Mutations in a minibinder against a bacterial gamma-glutamylcyclotransferase

The starting design was a 65-residue helical minibinder, modelled with its second and third helices against a bacterial gamma-glutamylcyclotransferase. Every structure and effect described here comes from computer prediction, and none was measured.

Target sequence: MNMTDGPETVDGGSAGSTEPRRFRSRGFHLFTYGTLQRGQEGASLLEGCVRIGPATVQGSLYDIDGEYPALVLAGKGRVEGEIWRCPPEVLARLDEYEGVSEGLFRRVATEAGGLACWVYVAGPKLARRLTPRRRIPSGRWPPEEKIED

Starting binder sequence: DEREELKKLITTLKPLIEEYIEKNGDDDYKEFLKELYKAIKELYDNGKTNQAINLLFILYIIITD

The two are predicted to dock like this:
Amino acid sequence: MNMTDGPETVDGGSAGSTEPRRFRSRGFHLFTYGTLQRGQEGASLLEGCVRIGPATVQGSLYDIDGEYPALVLAGKGRVEGEIWRCPPEVLARLDEYEGVSEGLFRRVATEAGGLACWVYVAGPKLARRLTPRRRIPSGRWPPEEKIED
Amino acid sequence: DEREELKKLITTLKPLIEEYIEKNGDDDYKEFLKELYKAIKELYDNGKTNQAINLLFILYIIITD
């Protein structure tokens, strides 16, 4: 987590300490660009979330063995995706799906569509897969189905 | 504290990163590595320490291959 910024929408419920938060949800926004998009393999993990709409971030997108993409927040490319508003309990299962504890992806803060969002970026285990050959120049996943030679 | 550690790592790794970039890869790969290094410095300068650390760790793995 970025210690200086957090994309979470604060509501009541800070551990019985000093401030009540009972009138607001503690949900968060999530920018997705891969298997966690509407209609994609991981979309069921977003049950309970509300799709806000399409958005983009500046960065580079890489193809991982034709199975999923990985985002690097570097470079001048544009990566297309969508923003979701999620209840706070969804976060743990997303971290598990993305392999955060194994270093496959990392969750970081970004801005998309004028909203502070969580996003899953390539983690250390994907480092050697981040090559120009695997770059997805369109910034869109999945790629449109092609007719092979 | 994390920011101080990151500054030390960036400073220490700079010559190794630059040497690796000069010696390795085609022009596209060299440009990718330069962009990554530039992004790390920009994230550090803007106080985005955790993002910078993630990219630096990625770059470190690449250059120690």

On the binder's second helix, Asp28 and Tyr29 rested against target Pro132, Phe32 against Leu130 and Ala39 against Ala74. On the third, Gln51 and Asn54 lay over target Val108 and Arg106 and hydrogen bonded to the backbone of Ala109 and Ala122, respectively. Binder Phe57, Ile58, Ile61 and Ile62 covered the target stretch from Gly123 to Leu130, and the terminal Asp65 formed a salt bridge with target Arg128. Each variant was built from and compared with the best design up to that point, called the parent sequence. All mutations were in the binder.

Asp65Gln strengthened the modelled interaction. The salt bridge to target Arg128 gave way to a hydrogen bond and side-chain packing with the same residue, suggesting that a longer, neutral amide served this chain end better than a short acid. Contacts also shifted along the second helix, where binder Glu31 paired with target Lys76 and Phe32 left Leu130, so the gain may not have been purely local. The variant became the parent sequence.

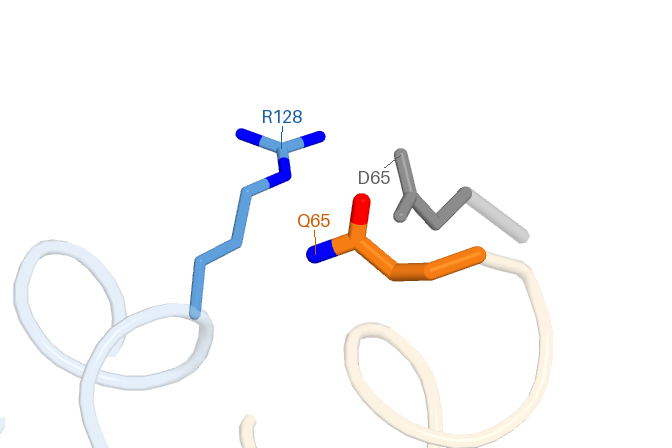
Asp65Gln beside target Arg128, with the old side chain in gray, the new one in orange and target residues in blue. Dashes in these pictures mark polar contacts in a single prediction; the text goes by what most predictions agree on, which may be fewer bonds.

With Phe57Asp/Ile61Val, the modelled interaction grew stronger, and both mutations were kept. Phe57 had leaned on target Pro124, and the aspartate held that contact while adding a salt bridge to Arg106. The smaller Val61 gave up Pro124 but stayed on Ala127. Binder Asn54 also gained a hydrogen bond to target Arg106, and Phe32 returned to Leu130. Pairing the arginine with an acid is a plausible source of the gain, although neither mutation was tried alone.

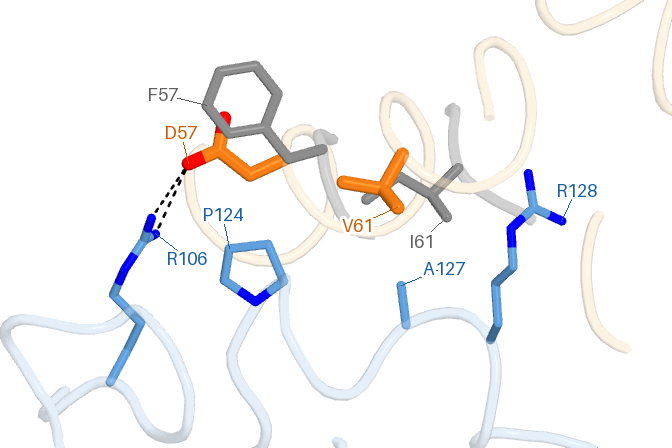
Phe57Asp/Ile61Val with target Arg106, Pro124, Ala127 and Arg128.

Gln51Glu made the modelled interaction much weaker. The glutamine had sat against target Leu73 and Val108 and hydrogen bonded to the backbone of Ala109, whereas the glutamate only grazed Ala109. The two side chains are almost the same shape, but glutamate lacks the amide's hydrogen bond donor and carries a charge that is costly to bury beside nonpolar groups. Either difference could explain the loss, and Gln51 stayed.

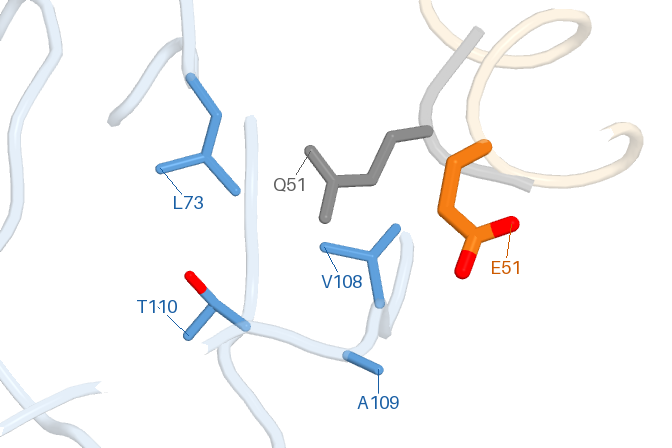
Gln51Glu with target Leu73, Val108, Ala109 and Thr110.

The modelled interaction weakened with Tyr29Phe/Phe32Trp, and the pair was dropped. Position 29 touched the target only lightly with either ring. Phe32 had reached target Tyr62, Leu130 and Pro132, but the bulkier tryptophan missed Leu130. Backbone hydrogen bonds from binder Val61 and Gln65 to target Arg128 also disappeared. A poorer fit at position 32 is possible, though it cannot be separated from the removal of the hydroxyl at 29.

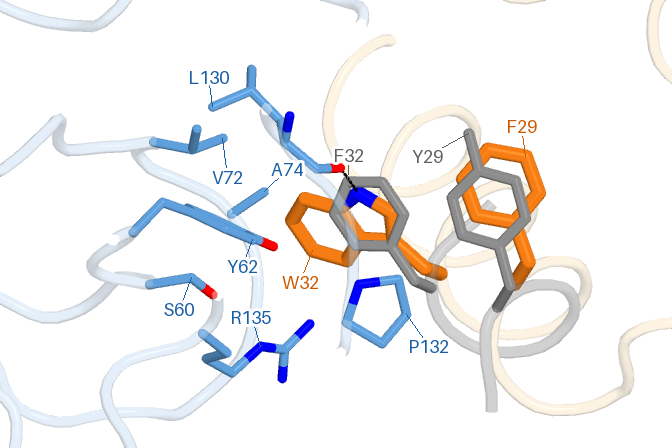
Tyr29Phe/Phe32Trp with nearby target residues, including Tyr62, Leu130 and Pro132.

Phe32Glu/Glu35Arg left the modelled interaction far weaker and was discarded. In the parent sequence, Phe32 had occupied the largely nonpolar patch around target Leu130, and Glu35 had lain against Gly75. The variant could not be placed reliably on the target, so its contacts are unknown. It put a charge into that patch and reversed another charge close by, and either change may have contributed.

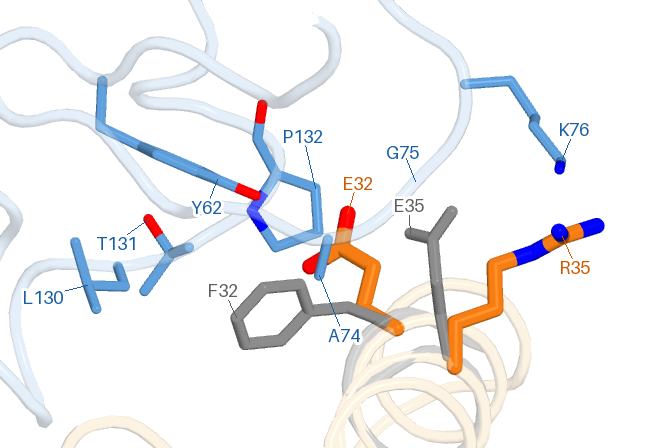
Phe32Glu/Glu35Arg laid onto the earlier design's pose, with target residues including Tyr62, Gly75, Lys76 and Leu130.

Ile58Gln also weakened the modelled interaction sharply. The isoleucine had nestled against target Gly123, Ala127 and Leu130, and with glutamine the prediction settled on no dependable arrangement of the complex. This surface probably needs a hydrophobic partner, since a buried amide would give up its hydrogen bonds to water with little to replace them. Ile58 was retained.

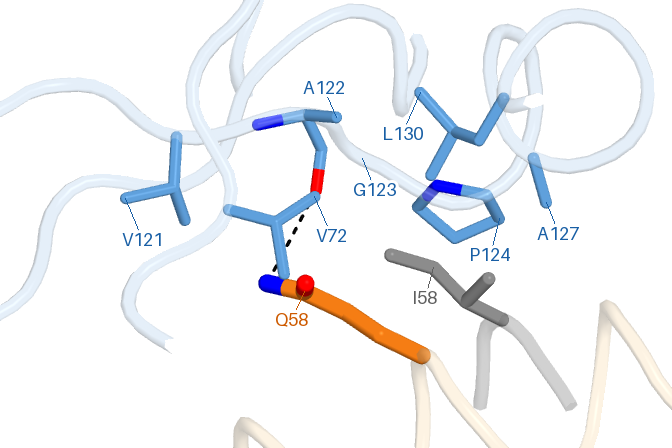
Ile58Gln with target residues including Gly123, Ala127 and Leu130.

A large drop in the modelled interaction followed Glu35Tyr, which was not kept. The tyrosine touched target Ala74 as well as the Gly75 that glutamate had reached. Across the interface, however, binder Asp57 lost target Pro124 and Val61 lost its backbone hydrogen bond to Arg128. The ring may have nudged the binder out of position, and it also removed a negative charge near target Lys76. More contact at one site did not make a better interface.

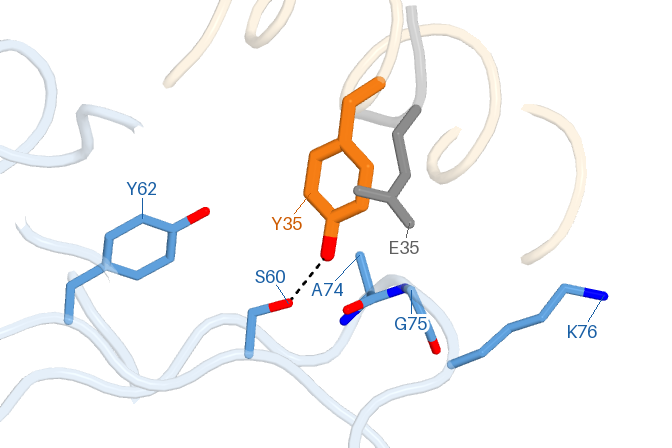
Glu35Tyr with target residues including Ala74, Gly75 and Lys76.

Phe32Val gave a weaker modelled interaction, so the parent sequence stood. Valine met target Thr131 and Pro132 but reached neither Tyr62 nor Leu130. Binder Tyr29 picked up a hydrogen bond to the backbone of target Arg128, while Asp57 came away from Pro124. The short, branched side chain was probably too small to fill the space that the ring had occupied.

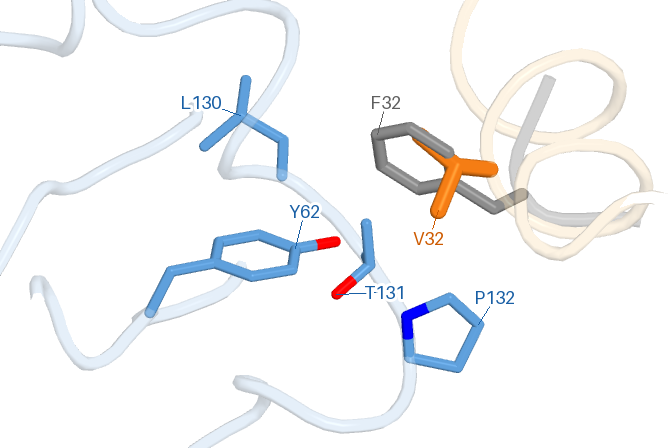
Phe32Val with target Tyr62, Leu130, Thr131 and Pro132.

Asn50Ala made the modelled interaction stronger and was carried forward. Both side chains only brushed target Val108, and nothing else changed at the interface, so the contacts do not explain the gain. Alanine favors helices more than asparagine does and may have steadied the turn that holds binder Gln51 and Asn54.

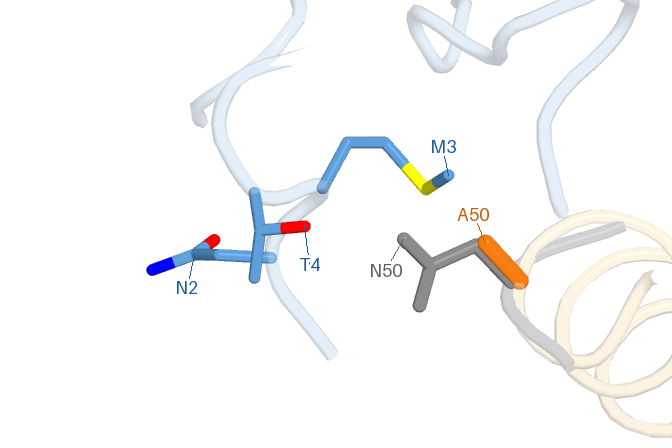
Asn50Ala with target Asn2, Met3 and Thr4.

The modelled interaction became stronger with Lys7Arg/Leu43Phe, which formed the new parent sequence. Position 7, on the first helix, made no consistent contact with the target as either residue. Leu43 had scarcely reached target Leu73, and the larger phenylalanine settled against it, while binder Gln51 gave up its own contact with that leucine. Covering Leu73 with a hydrophobic ring is the likelier explanation, but the mutations were only tested together.

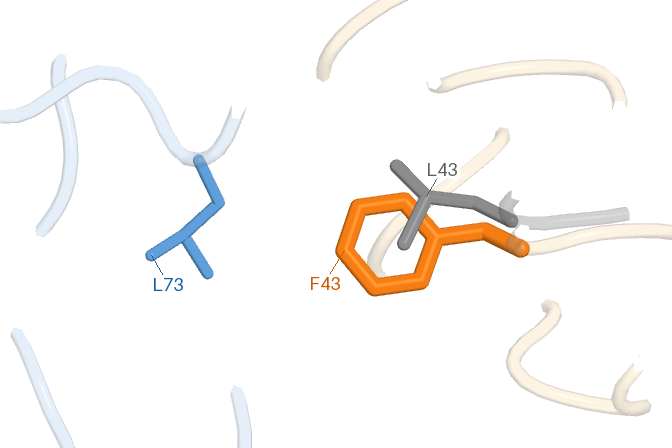
Leu43Phe beside target Leu73.

Asp28Glu left the modelled interaction about the same and was not adopted. Both acids rested against target Pro132, which offers no charge to pair with, so the extra methylene seems to have had little to gain. Binder Ile62 lost its backbone hydrogen bond to target Arg128 at no evident cost.

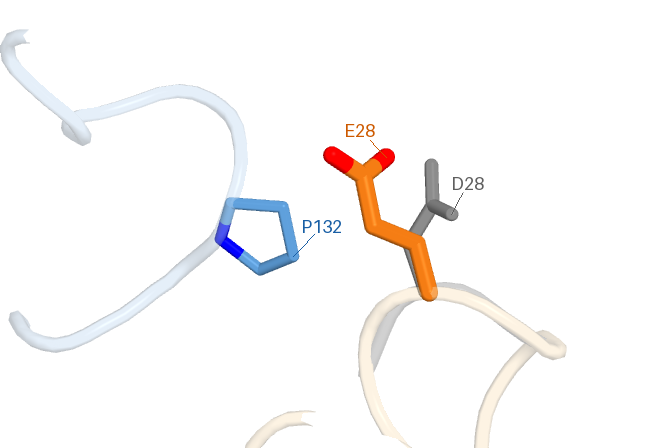
Asp28Glu beside target Pro132.

Asp28Glu/Tyr37Phe made no appreciable difference to the modelled interaction, and the parent sequence was unchanged. Glu28 again lay against target Pro132. Position 37 had no lasting contact with the target with or without its hydroxyl, which fits the lack of an effect.

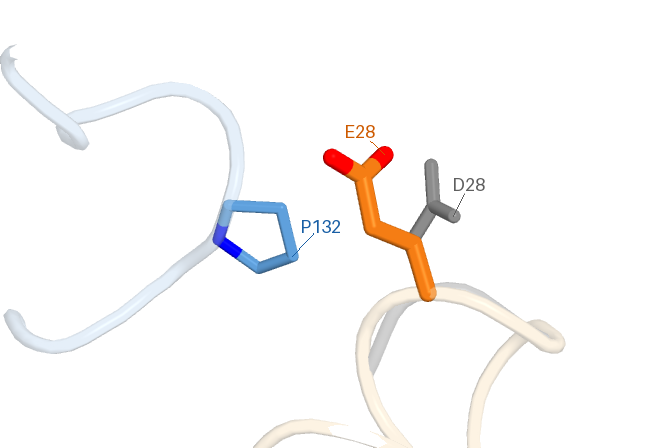
The Asp28Glu mutation of this pair, with target Pro132.

With Phe32Leu, the modelled interaction held roughly steady. Leucine lost target Tyr62 but kept Leu130, and binder Tyr29 moved from Pro132 to Arg128 and Thr131. The weaker variants with valine or tryptophan here had both lost Leu130, so position 32 seems to need a hydrophobic side chain shaped to reach that residue, aromatic or not. With nothing gained, Phe32 remained.

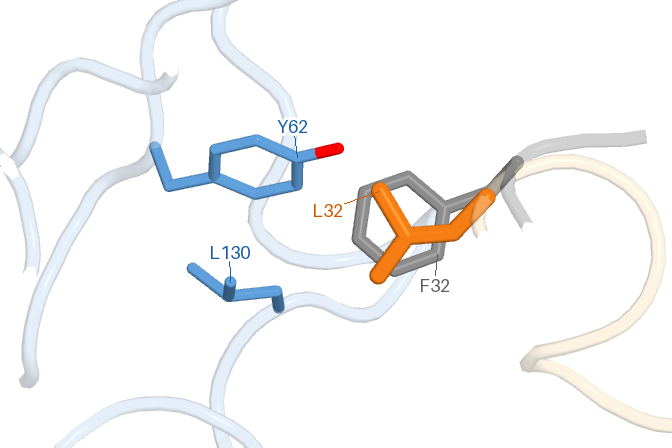
Phe32Leu with target Tyr62 and Leu130.

Ile21Leu/Asp28Glu had little effect on the modelled interaction and was set aside. Position 21 stayed clear of the interface. Glu28 lay against target Thr131 instead of Pro132, and binder Tyr29 again shifted to Arg128 and Thr131. This end of the second helix appeared able to sit in more than one way without penalty.

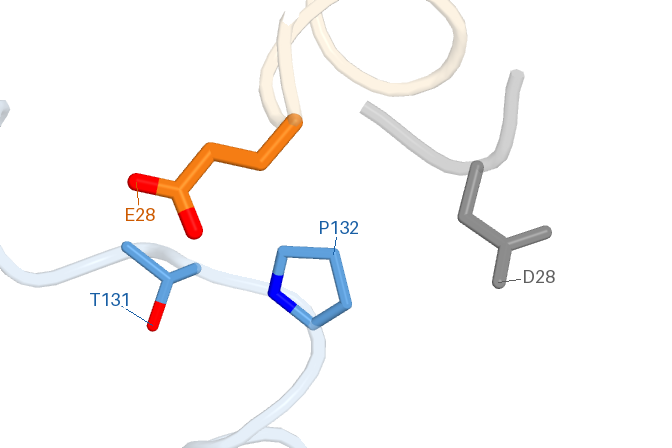
Asp28Glu with target Thr131 and Pro132, the old binder laid onto the new pose.

Glu35Arg on its own weakened the modelled interaction and was not kept. The glutamate had rested on target Gly75, whereas arginine only skimmed Ala74 and Gly75. Both arginine and tyrosine were larger and removed the acid, so crowding or a poorer charge match near target Lys76 could account for both losses, although Glu35 showed no salt bridge to that lysine.

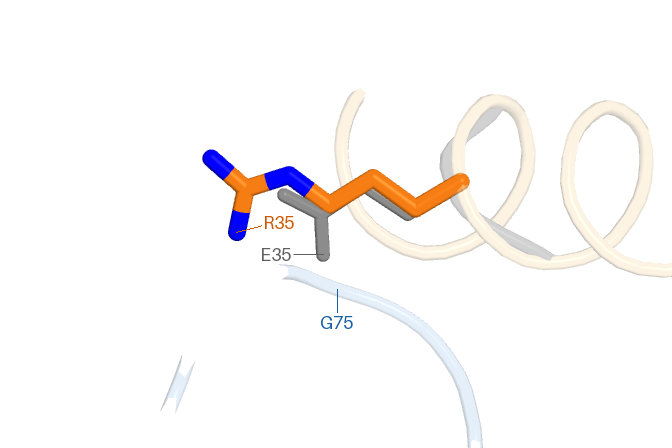
Glu35Arg beside target Gly75.

Ile62Tyr produced a weaker modelled interaction, and the isoleucine stayed. It had rested on target Ala127, with a backbone hydrogen bond to Arg128. Tyrosine pressed against both residues and hydrogen bonded to the backbone of Ala127 instead, while binder Gln65 lost its backbone bond to Arg128. The large ring may have disturbed the way the end of the binder met this short target helix.

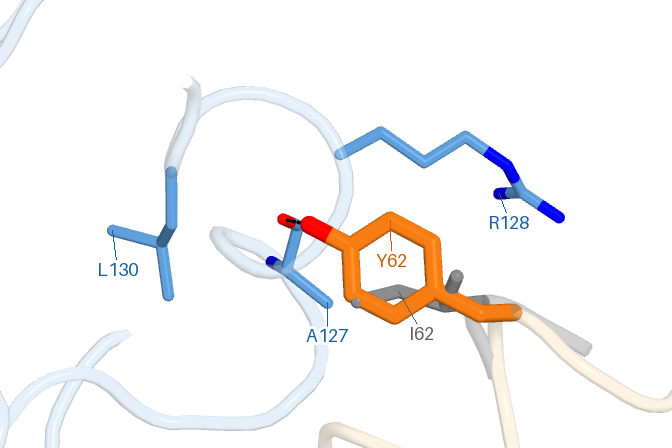
Ile62Tyr with target Ala127, Arg128 and Leu130.

The modelled interaction was essentially unchanged by Leu36Ala/Tyr44Phe, and the pair was not adopted. Leu36 had been in slight contact with target Val72 and Ala74, and alanine just reached Ala74. Position 44 never engaged the target consistently. Binder Phe32 lost target Tyr62 and Tyr29 moved toward Arg128, as in the Phe32Leu variant. Neither mutated side chain seems to have contributed much to the interface.

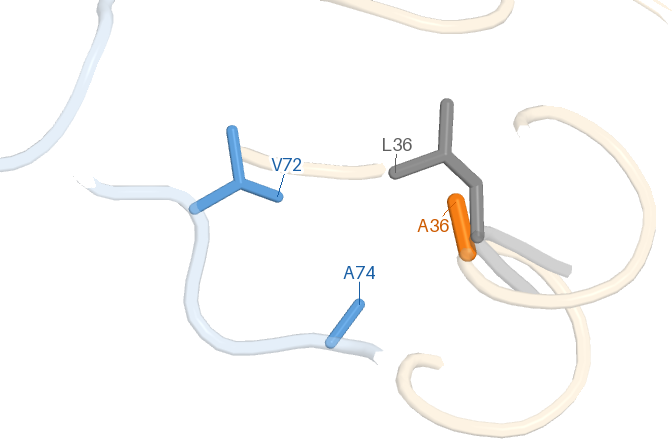
Leu36Ala with target Val72 and Ala74.

The best design overall carried Lys7Arg/Leu43Phe/Asn50Ala/Phe57Asp/Ile61Val/Asp65Gln. Its modelled interaction was far stronger than that of the starting design, and its interface was predicted with confidence.

Final binder sequence: DEREELRKLITTLKPLIEEYIEKNGDDDYKEFLKELYKAIKEFYDNGKTAQAINLLDILYVIITQ

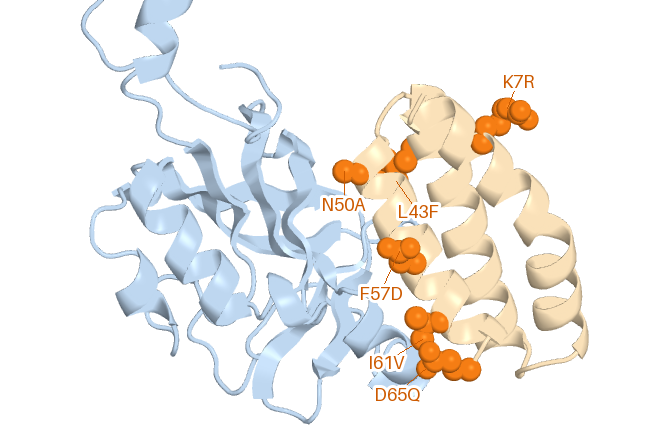
The final complex, with the target in pale blue, the binder in pale orange and side chains that differ from the start as orange spheres.

Against this target, the predictions favor a hydrophobic center with well-matched polar groups around it. Binder position 58 was best served by isoleucine against target Gly123, Ala127 and Leu130, and position 32 by phenylalanine or leucine reaching Leu130. Position 51 called for a neutral amide able to bond to the backbone of target Ala109. The predictions also favor glutamate at 35 by the target's Gly75 loop, alanine at 50, isoleucine at 62 over target Ala127 and glutamine at 65 beside Arg128. Aspartate at 57, joining Asn54 at target Arg106, and phenylalanine at 43, covering target Leu73, both belonged to improved variants, though each arrived with a second mutation.

The predictions argue against a polar side chain at binder position 58, an acid at 51, valine at 32, and bulky replacements at 35 or 62. Tryptophan and glutamate at 32 are also suspect, but were tested only in pairs. The substitutions tried at 21, 28, 36, 37 and 44 made little predicted difference.